The target is a DNA-binding protein from Spirochaetales.

Target sequence: MKVMTSLRALLALNMKEQRRISGISQAKLAEKVNTSTHYIGMIETGKKFPSPEMLERIAAALAIDSPDLFSKKDYSPDAIKKFEEQVLQDIENVMAARLKELQQDTQRKS

Starting nanobody, numbered sequentially along its chain: DVQLQESGGGLVQAGGSLRLSCAASGSISSFYSMGWWRQAPGKEREFVARISSRGNTLLADSVKGRFTISIDSAENTLALQMNRLKPEDTAVYYCFADYRKVYWGQGTQVTVSS

Structure prediction before any mutation:
Amino acid sequence: MKVMTSLRALLALNMKEQRRISGISQAKLAEKVNTSTHYIGMIETGKKFPSPEMLERIAAALAIDSPDLFSKKDYSPDAIKKFEEQVLQDIENVMAARLKELQQDTQRKS
Amino acid sequence: DVQLQESGGGLVQAGGSLRLSCAASGSISSFYSMGWWRQAPGKEREFVARISSRGNTLLADSVKGRFTISIDSAENTLALQMNRLKPEDTAVYYCFADYRKVYWGQGTQVTVSS
């Protein structure tokens, strides 16, 4: 049974791959579509989902058609592994930050 | 699954022209895009040009105004017209096709003598 990939995850994987195919950085793509590098980075980690208008600008900047941002590609095991490692690192970072907040709140109670 | 074969490479003097071709085993209209990367000895691979199935193009800044990428649907080939060649353009040129995954050709050598 296949695991269903969310639109956010599919866009994140495909957008990163399409930048790699064209050899452009997040910063260069951000420049081409008149947005911040941080925003491009958030899309590629699944933290933001752009408007239809921004999707069209991104596709144009990458020289692809906008539906192709959501194509189901045969990602290599290496690409899948790198994506999974980044997700695990993000989870670890969030858990560490939450634990630190809890420890600080406990120390501050009167 | 998809096979790509480059041709048209060779030796040319600076200022000259070459036309590279890339033949595909499947219909090129079914790919999301096709294009070219190149690799000079001792350097990392460098993007050259990309064309979508609808004809939208992207060229590296280093080749804009000198190189033209096109698709010939009747011949089922991708072409790269390279004009005003410089010694810095010397590299192995690789064709790619973007479909379910990215497929690569074996490469063709372009050598530009000064």

All structures and binding effects here are computed rather than measured, and may be mistaken.

## Variant 1

Problem: In the binder's CDR2, R54 rests against target D65, and N56 grazes target A63. What follows from R54->N and N56->I?

Solution: The modelled interface improves, and this variant becomes the incumbent. N54 still meets D65, while I56 settles against A63. A nonpolar side chain plausibly suits alanine's methyl group, although either replacement could be responsible.

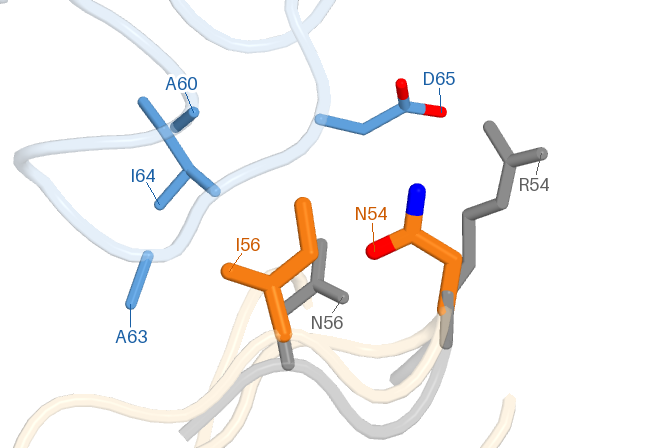
R54->N and N56->I near target A60, A63, I64 and D65, with old side chains gray, new ones orange and target residues blue. Throughout, dashed lines are the polar contacts of just the one model drawn; a bond that most other predictions lack is treated as absent in the text.

## Variant 2

Problem: D98 in CDR3 hydrogen-bonds to target Q18, lies against target I21 and forms a salt bridge with target K73. What does D98->A do?

Solution: It is expected to hurt, so the incumbent stays. A98 holds no steady contact, binder Y99 loses its backbone hydrogen bond to K73, and binder Y32 trades target S71 for Q18 and K73. The carboxylate apparently helps organize this polar patch.

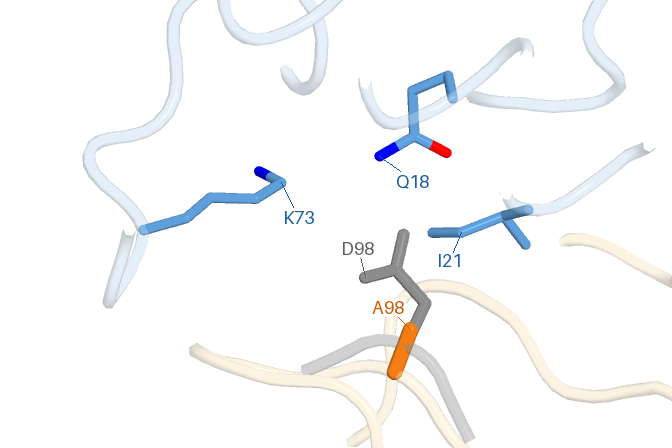
D98->A with target Q18, I21 and K73.

## Variant 3

Problem: L58 in CDR2 brushes target S22, K32, A61 and A63, while binder D98 engages target Q18, I21 and K73. How do L58->S and D98->E fare?

Solution: The pair is computed to be highly unfavorable and is dropped. The model cannot place the binder reliably. Glutamate keeps the charge but may reach too far, though the serine could also contribute.

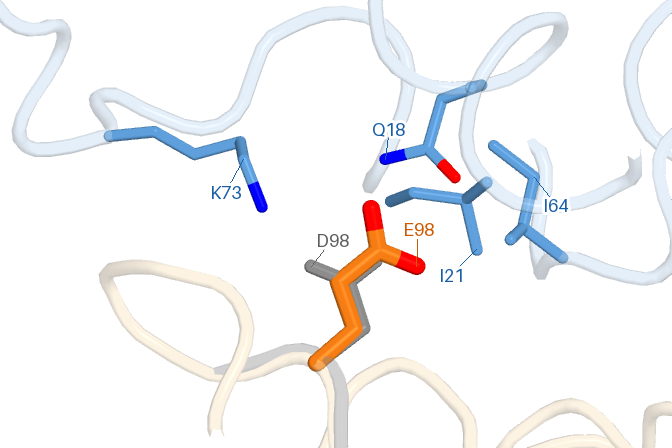
D98->E, overlaid on the earlier pose, with target Q18, I21, I64 and K73.

## Variant 4

Problem: I56 in CDR2 sits against target A63. What is the effect of I56->D?

Solution: The variant is expected to be a weaker binder, so I56 stays. D56 still reaches A63, but binder R50 no longer does, and binder N54 loses target D65. An acid probably fits poorly beside a methyl group and near the negative D65.

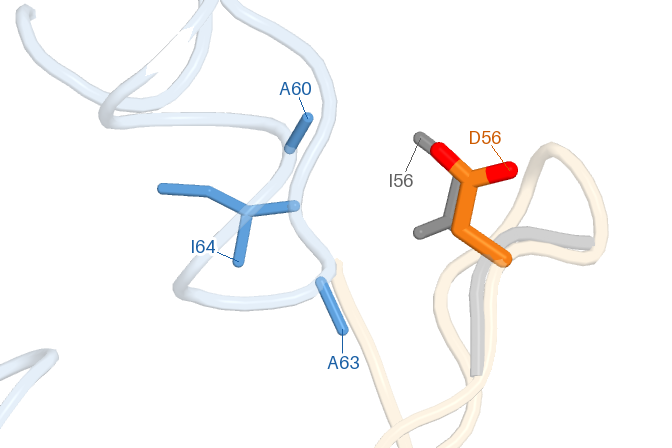
I56->D with target A60, A63 and I64.

## Variant 5

Problem: Binder Y32 (CDR1) contacts target D68 and S71, and F96 (CDR3) contacts target I21. In CDR2, N54 meets target D65 and L58 skims the surface. What comes of Y32->H, N54->F, L58->I and F96->N?

Solution: The set is expected to hurt badly and is discarded. No dependable binding mode emerges. Removing the aromatic cover from I21 is one possible cause among the four changes.

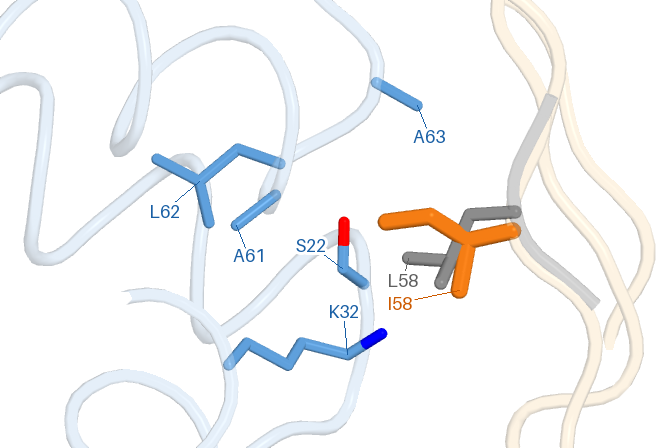
L58->I with target S22, K32, A61, L62 and A63.

## Variant 6

Problem: Binder D98 touches the target's nonpolar I21 as well as its polar Q18 and K73. How does D98->L compare with the incumbent?

Solution: It is computed to be very unfavorable, and D98 remains. The binder's position becomes uncertain. Leucine roughly shares aspartate's shape, so it may fill space beside Q18 and K73 while offering neither a polar partner.

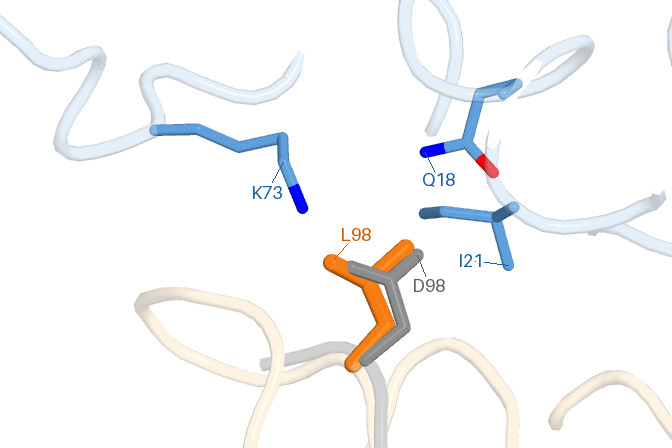
D98->L, overlaid on the earlier pose, with target Q18, I21 and K73.

## Variant 7

Problem: Y32 in CDR1 leans on target D68 and S71. What happens with Y32->I?

Solution: The replacement is expected to help and joins the incumbent. I32 contacts target I64 and D68, although binder Y99 loses its backbone hydrogen bond to target K73. Hydrophobic contact between the two isoleucines may outweigh that loss.

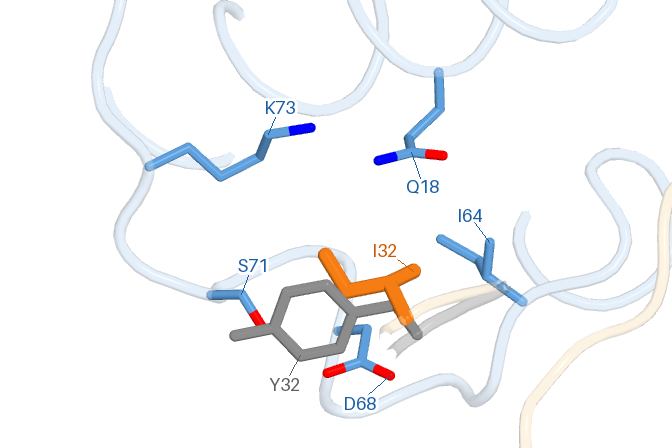
Y32->I with target Q18, I64, D68, S71 and K73.

## Variant 8

Problem: In CDR2, S52 lies against target I64, and L58 lightly meets target S22, K32, A61 and A63. What do S52->D and L58->F bring?

Solution: The variant is expected to be a much weaker binder and is set aside. It has no trustworthy docked arrangement. Repulsion between D52 and nearby target D65 is plausible, as is crowding by F58.

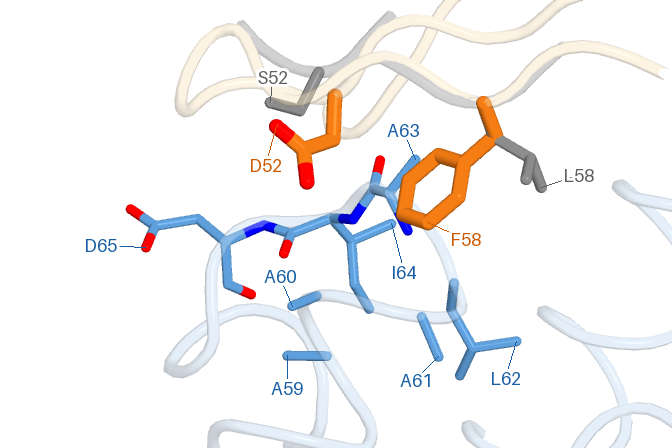
S52->D and L58->F, overlaid on the earlier pose, with target A59 through D65.

## Variant 9

Problem: R50 in CDR2 hydrogen-bonds to target Q18, S22 and the backbone of Q18 and L62, and also contacts target I21 and A63. Binder S33 (CDR1) and T57 (CDR2) graze A63, and binder F96 covers I21. What results from S33->R, R50->N, T57->S and F96->R?

Solution: Together they are computed to be strongly unfavorable, and the incumbent stands. The model settles on no convincing complex. Asparagine is probably too short to maintain R50's network, but its effect is not isolated.

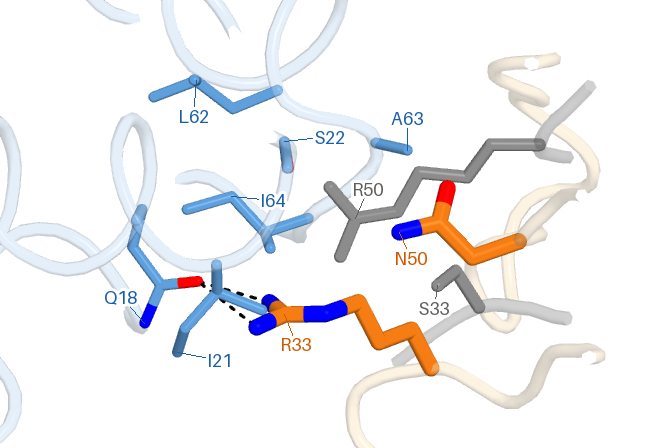
R50->N and S33->R with target Q18, I21, S22, L62, A63 and I64.

## Variant 10

Problem: T57 in CDR2 makes glancing contact with target A63. What does T57->N change?

Solution: The replacement is computed to be about neutral, and the incumbent keeps T57. N57 touches A63 just as faintly, which suggests that neither polar side chain contributes much.

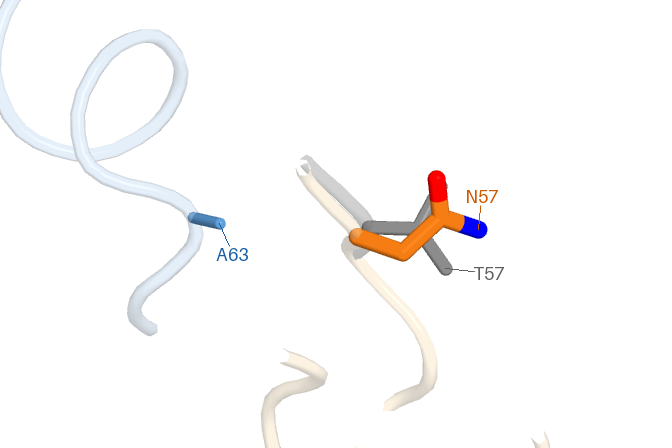
T57->N with target A63.

## Variant 11

Problem: In CDR2, S52 meets target I64 and T57 brushes target A63. In CDR3, Y99 grazes target K73, while R100 holds target D74 through a salt bridge and a hydrogen bond between backbones. How do S52->E, T57->I, Y99->F and R100->L fare?

Solution: They are expected to hurt severely, and none is kept. The binder cannot be positioned with confidence. Removing R100's charge or adding an acid near target D65 could each be costly.

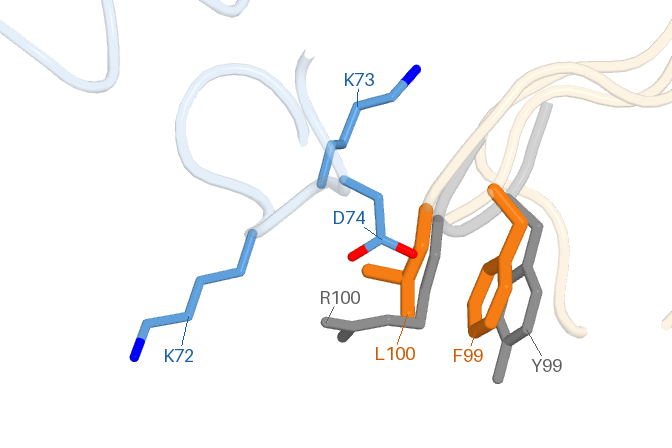
R100->L and Y99->F, overlaid on the earlier pose, with target K72, K73 and D74.

## Variant 12

Problem: In CDR2, I51 only just reaches target A63, and S52 adjoins target I64. What follows from I51->V and S52->D?

Solution: This variant is far less likely to bind, by the model, and is dropped. Its placement is unresolved. Since the valine is a conservative change and variant 8 also carries D52, suspicion falls on the aspartate, without proof.

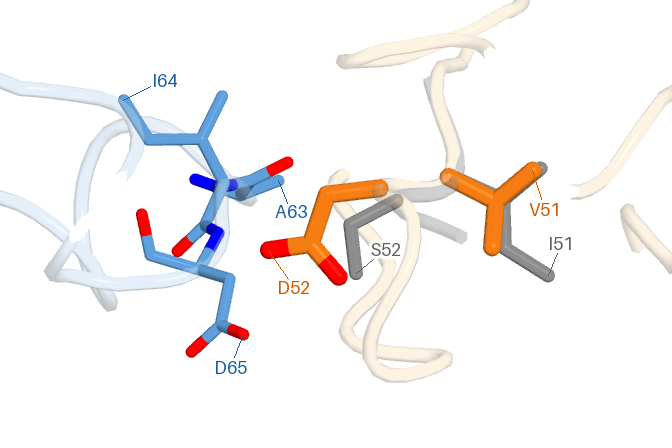
S52->D and I51->V, overlaid on the earlier pose, with target A63, I64 and D65.

## Variant 13

Problem: Binder S52 and N54 contact target I64 and D65 respectively, binder L58 skims the surface, and binder D98 engages target Q18, I21 and K73. What about S52->G, N54->H, L58->M and D98->H?

Solution: The modelled interface deteriorates sharply, so the incumbent stays. G52 gains a backbone hydrogen bond with target A63, H54 meets D65, and M58 reaches target S22 and I24. H98 touches I21 and hydrogen-bonds to Q18 and target D74. However, the K73 salt bridge is gone, as is binder R100's backbone bond to D74, and these losses may outweigh the new contacts.

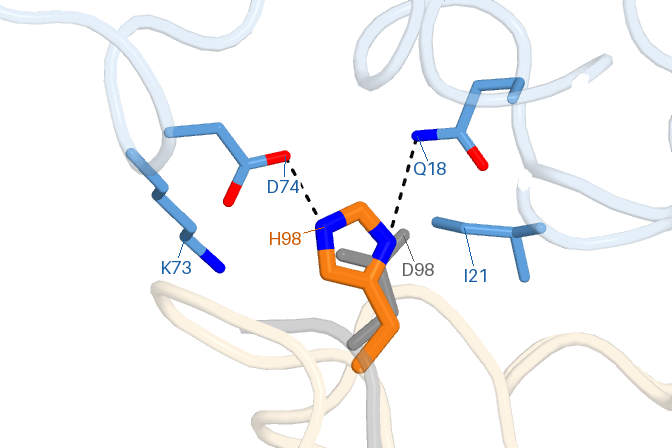
D98->H with target Q18, I21, K73 and D74.

## Variant 14

Problem: I28 (CDR1) and S53 (CDR2) have no steady target contact. Binder N54 rests on target D65, and binder Y99 brushes target K73. What do I28->V, S53->R, N54->S and Y99->S do?

Solution: The variant is expected to be a stronger binder and becomes the incumbent. R53 forms a salt bridge with target D68. S54 hydrogen-bonds to D65 through both backbone and side chain, and binder S52 bonds to it too. The S99 backbone bonds to K73, V28 stays out of contact, and binder K64 no longer sits near the like-charged target K32. Better pairing with the two acids is a likely reason, though no single replacement can be credited.

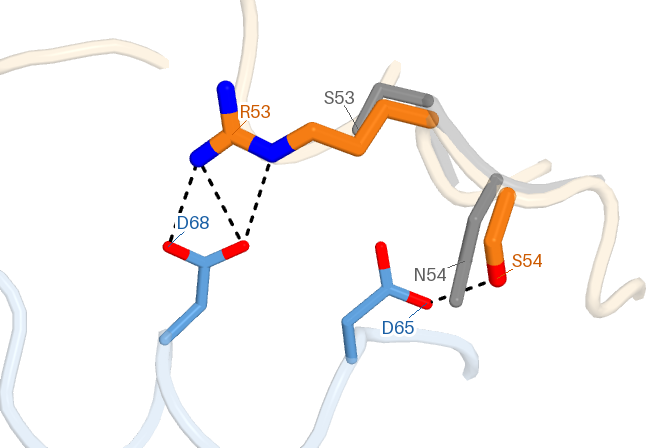
N54->S and S53->R with target D65 and D68.

## Variant 15

Problem: Binder S52 now touches target I64 and hydrogen-bonds to target D65. What is the effect of S52->E alone?

Solution: It is expected to hurt greatly, so S52 is retained. The model finds no reliable fit. The site seems to need serine's small size and hydroxyl, whereas glutamate adds length and a charge that would repel D65.

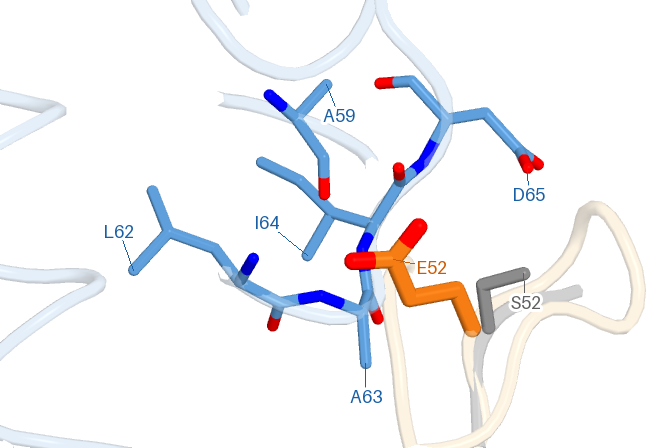
S52->E, overlaid on the earlier pose, with target A59 and L62 through D65.

## Variant 16

Problem: Binder S52 engages target I64 and D65, and binder F96 lies over target I21. How do S52->R and F96->L turn out?

Solution: The modelled interface deteriorates markedly, and neither is kept. R52 contacts I64, hydrogen-bonds to its backbone and forms a salt bridge with D65. Yet binder S54 loses its bonds to D65, binder R50 loses target A63, and L96 scarcely reaches I21. Arginine may displace a better serine network, and thinner cover on I21 may add to the cost.

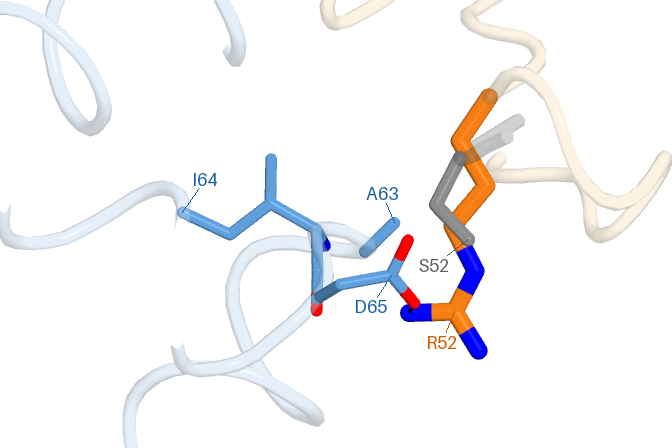
S52->R with target A63, I64 and D65.

## Variant 17

Problem: In CDR2, S52 and S54 hydrogen-bond to target D65, S52 also meets target I64, and I51 and L58 make light contacts around target A63. What comes of I51->V, S52->Y, S54->D and L58->H?

Solution: The variant is much less likely to bind, by the model, and the incumbent holds. With no credible complex, contacts cannot explain the result. Tyrosine may be too bulky, and D54 may repel D65.

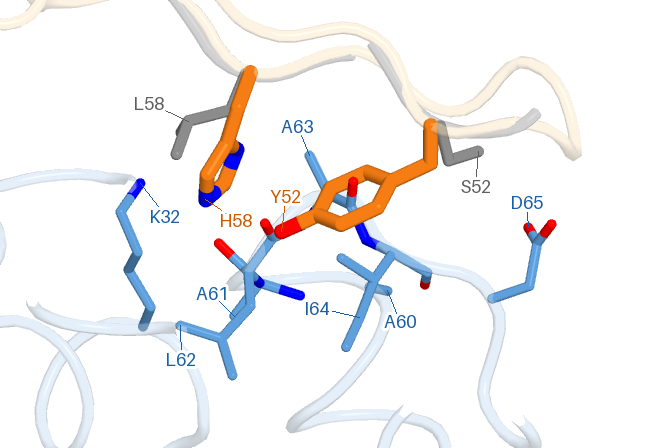
S52->Y and L58->H, overlaid on the earlier pose, with target K32 and A60 through D65.

## What the target wants

The best design is variant 14, which is expected to be a much stronger binder than the start and has a confidently predicted interface. Relative to the start, it carries I28->V, Y32->I, S53->R, R54->S, N56->I and Y99->S.

Final sequence: DVQLQESGGGLVQAGGSLRLSCAASGSVSSFISMGWWRQAPGKEREFVARISRSGITLLADSVKGRFTISIDSAENTLALQMNRLKPEDTAVYYCFADSRKVYWGQGTQVTVSS

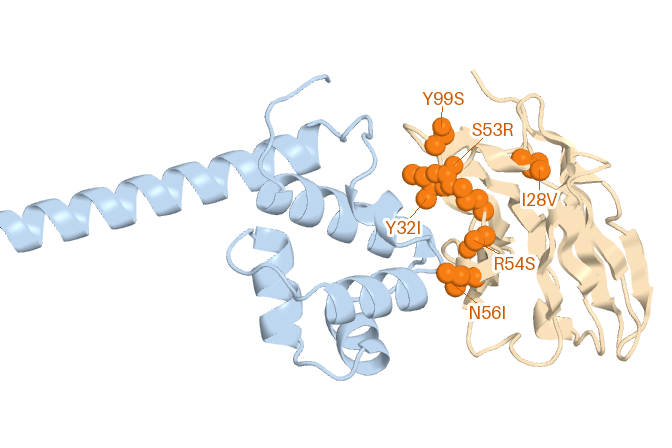
The final complex, with the target pale blue, the binder pale orange and side chains that differ from the start as orange spheres.

The predictions favor a binder that surrounds target I21 with the hydrophobic W37, F96 and V102, while R50 hydrogen-bonds to target Q18, S22 and L62. Framework F47 and D61 meet target S22 and K28, though, like W37 and V102, they are never varied. In CDR3, the model prefers a short acid at 98 linking target Q18 and K73, with R100 paired to target D74.

Isoleucine is favored at binder positions 32 and 56, against target I64 and A63 respectively. The target's acids appear best served by small hydrogen-bond donors, S52 and S54, for D65, and by the positive R53 for D68.

The predictions disfavor acids at binder positions 52 and 56, and nonpolar residues in place of D98. Bulk at 52 and the loss of R50 or F96 also look risky, although those losses are seen only alongside other replacements. New contacts that displace an existing polar network do not pay off in these models.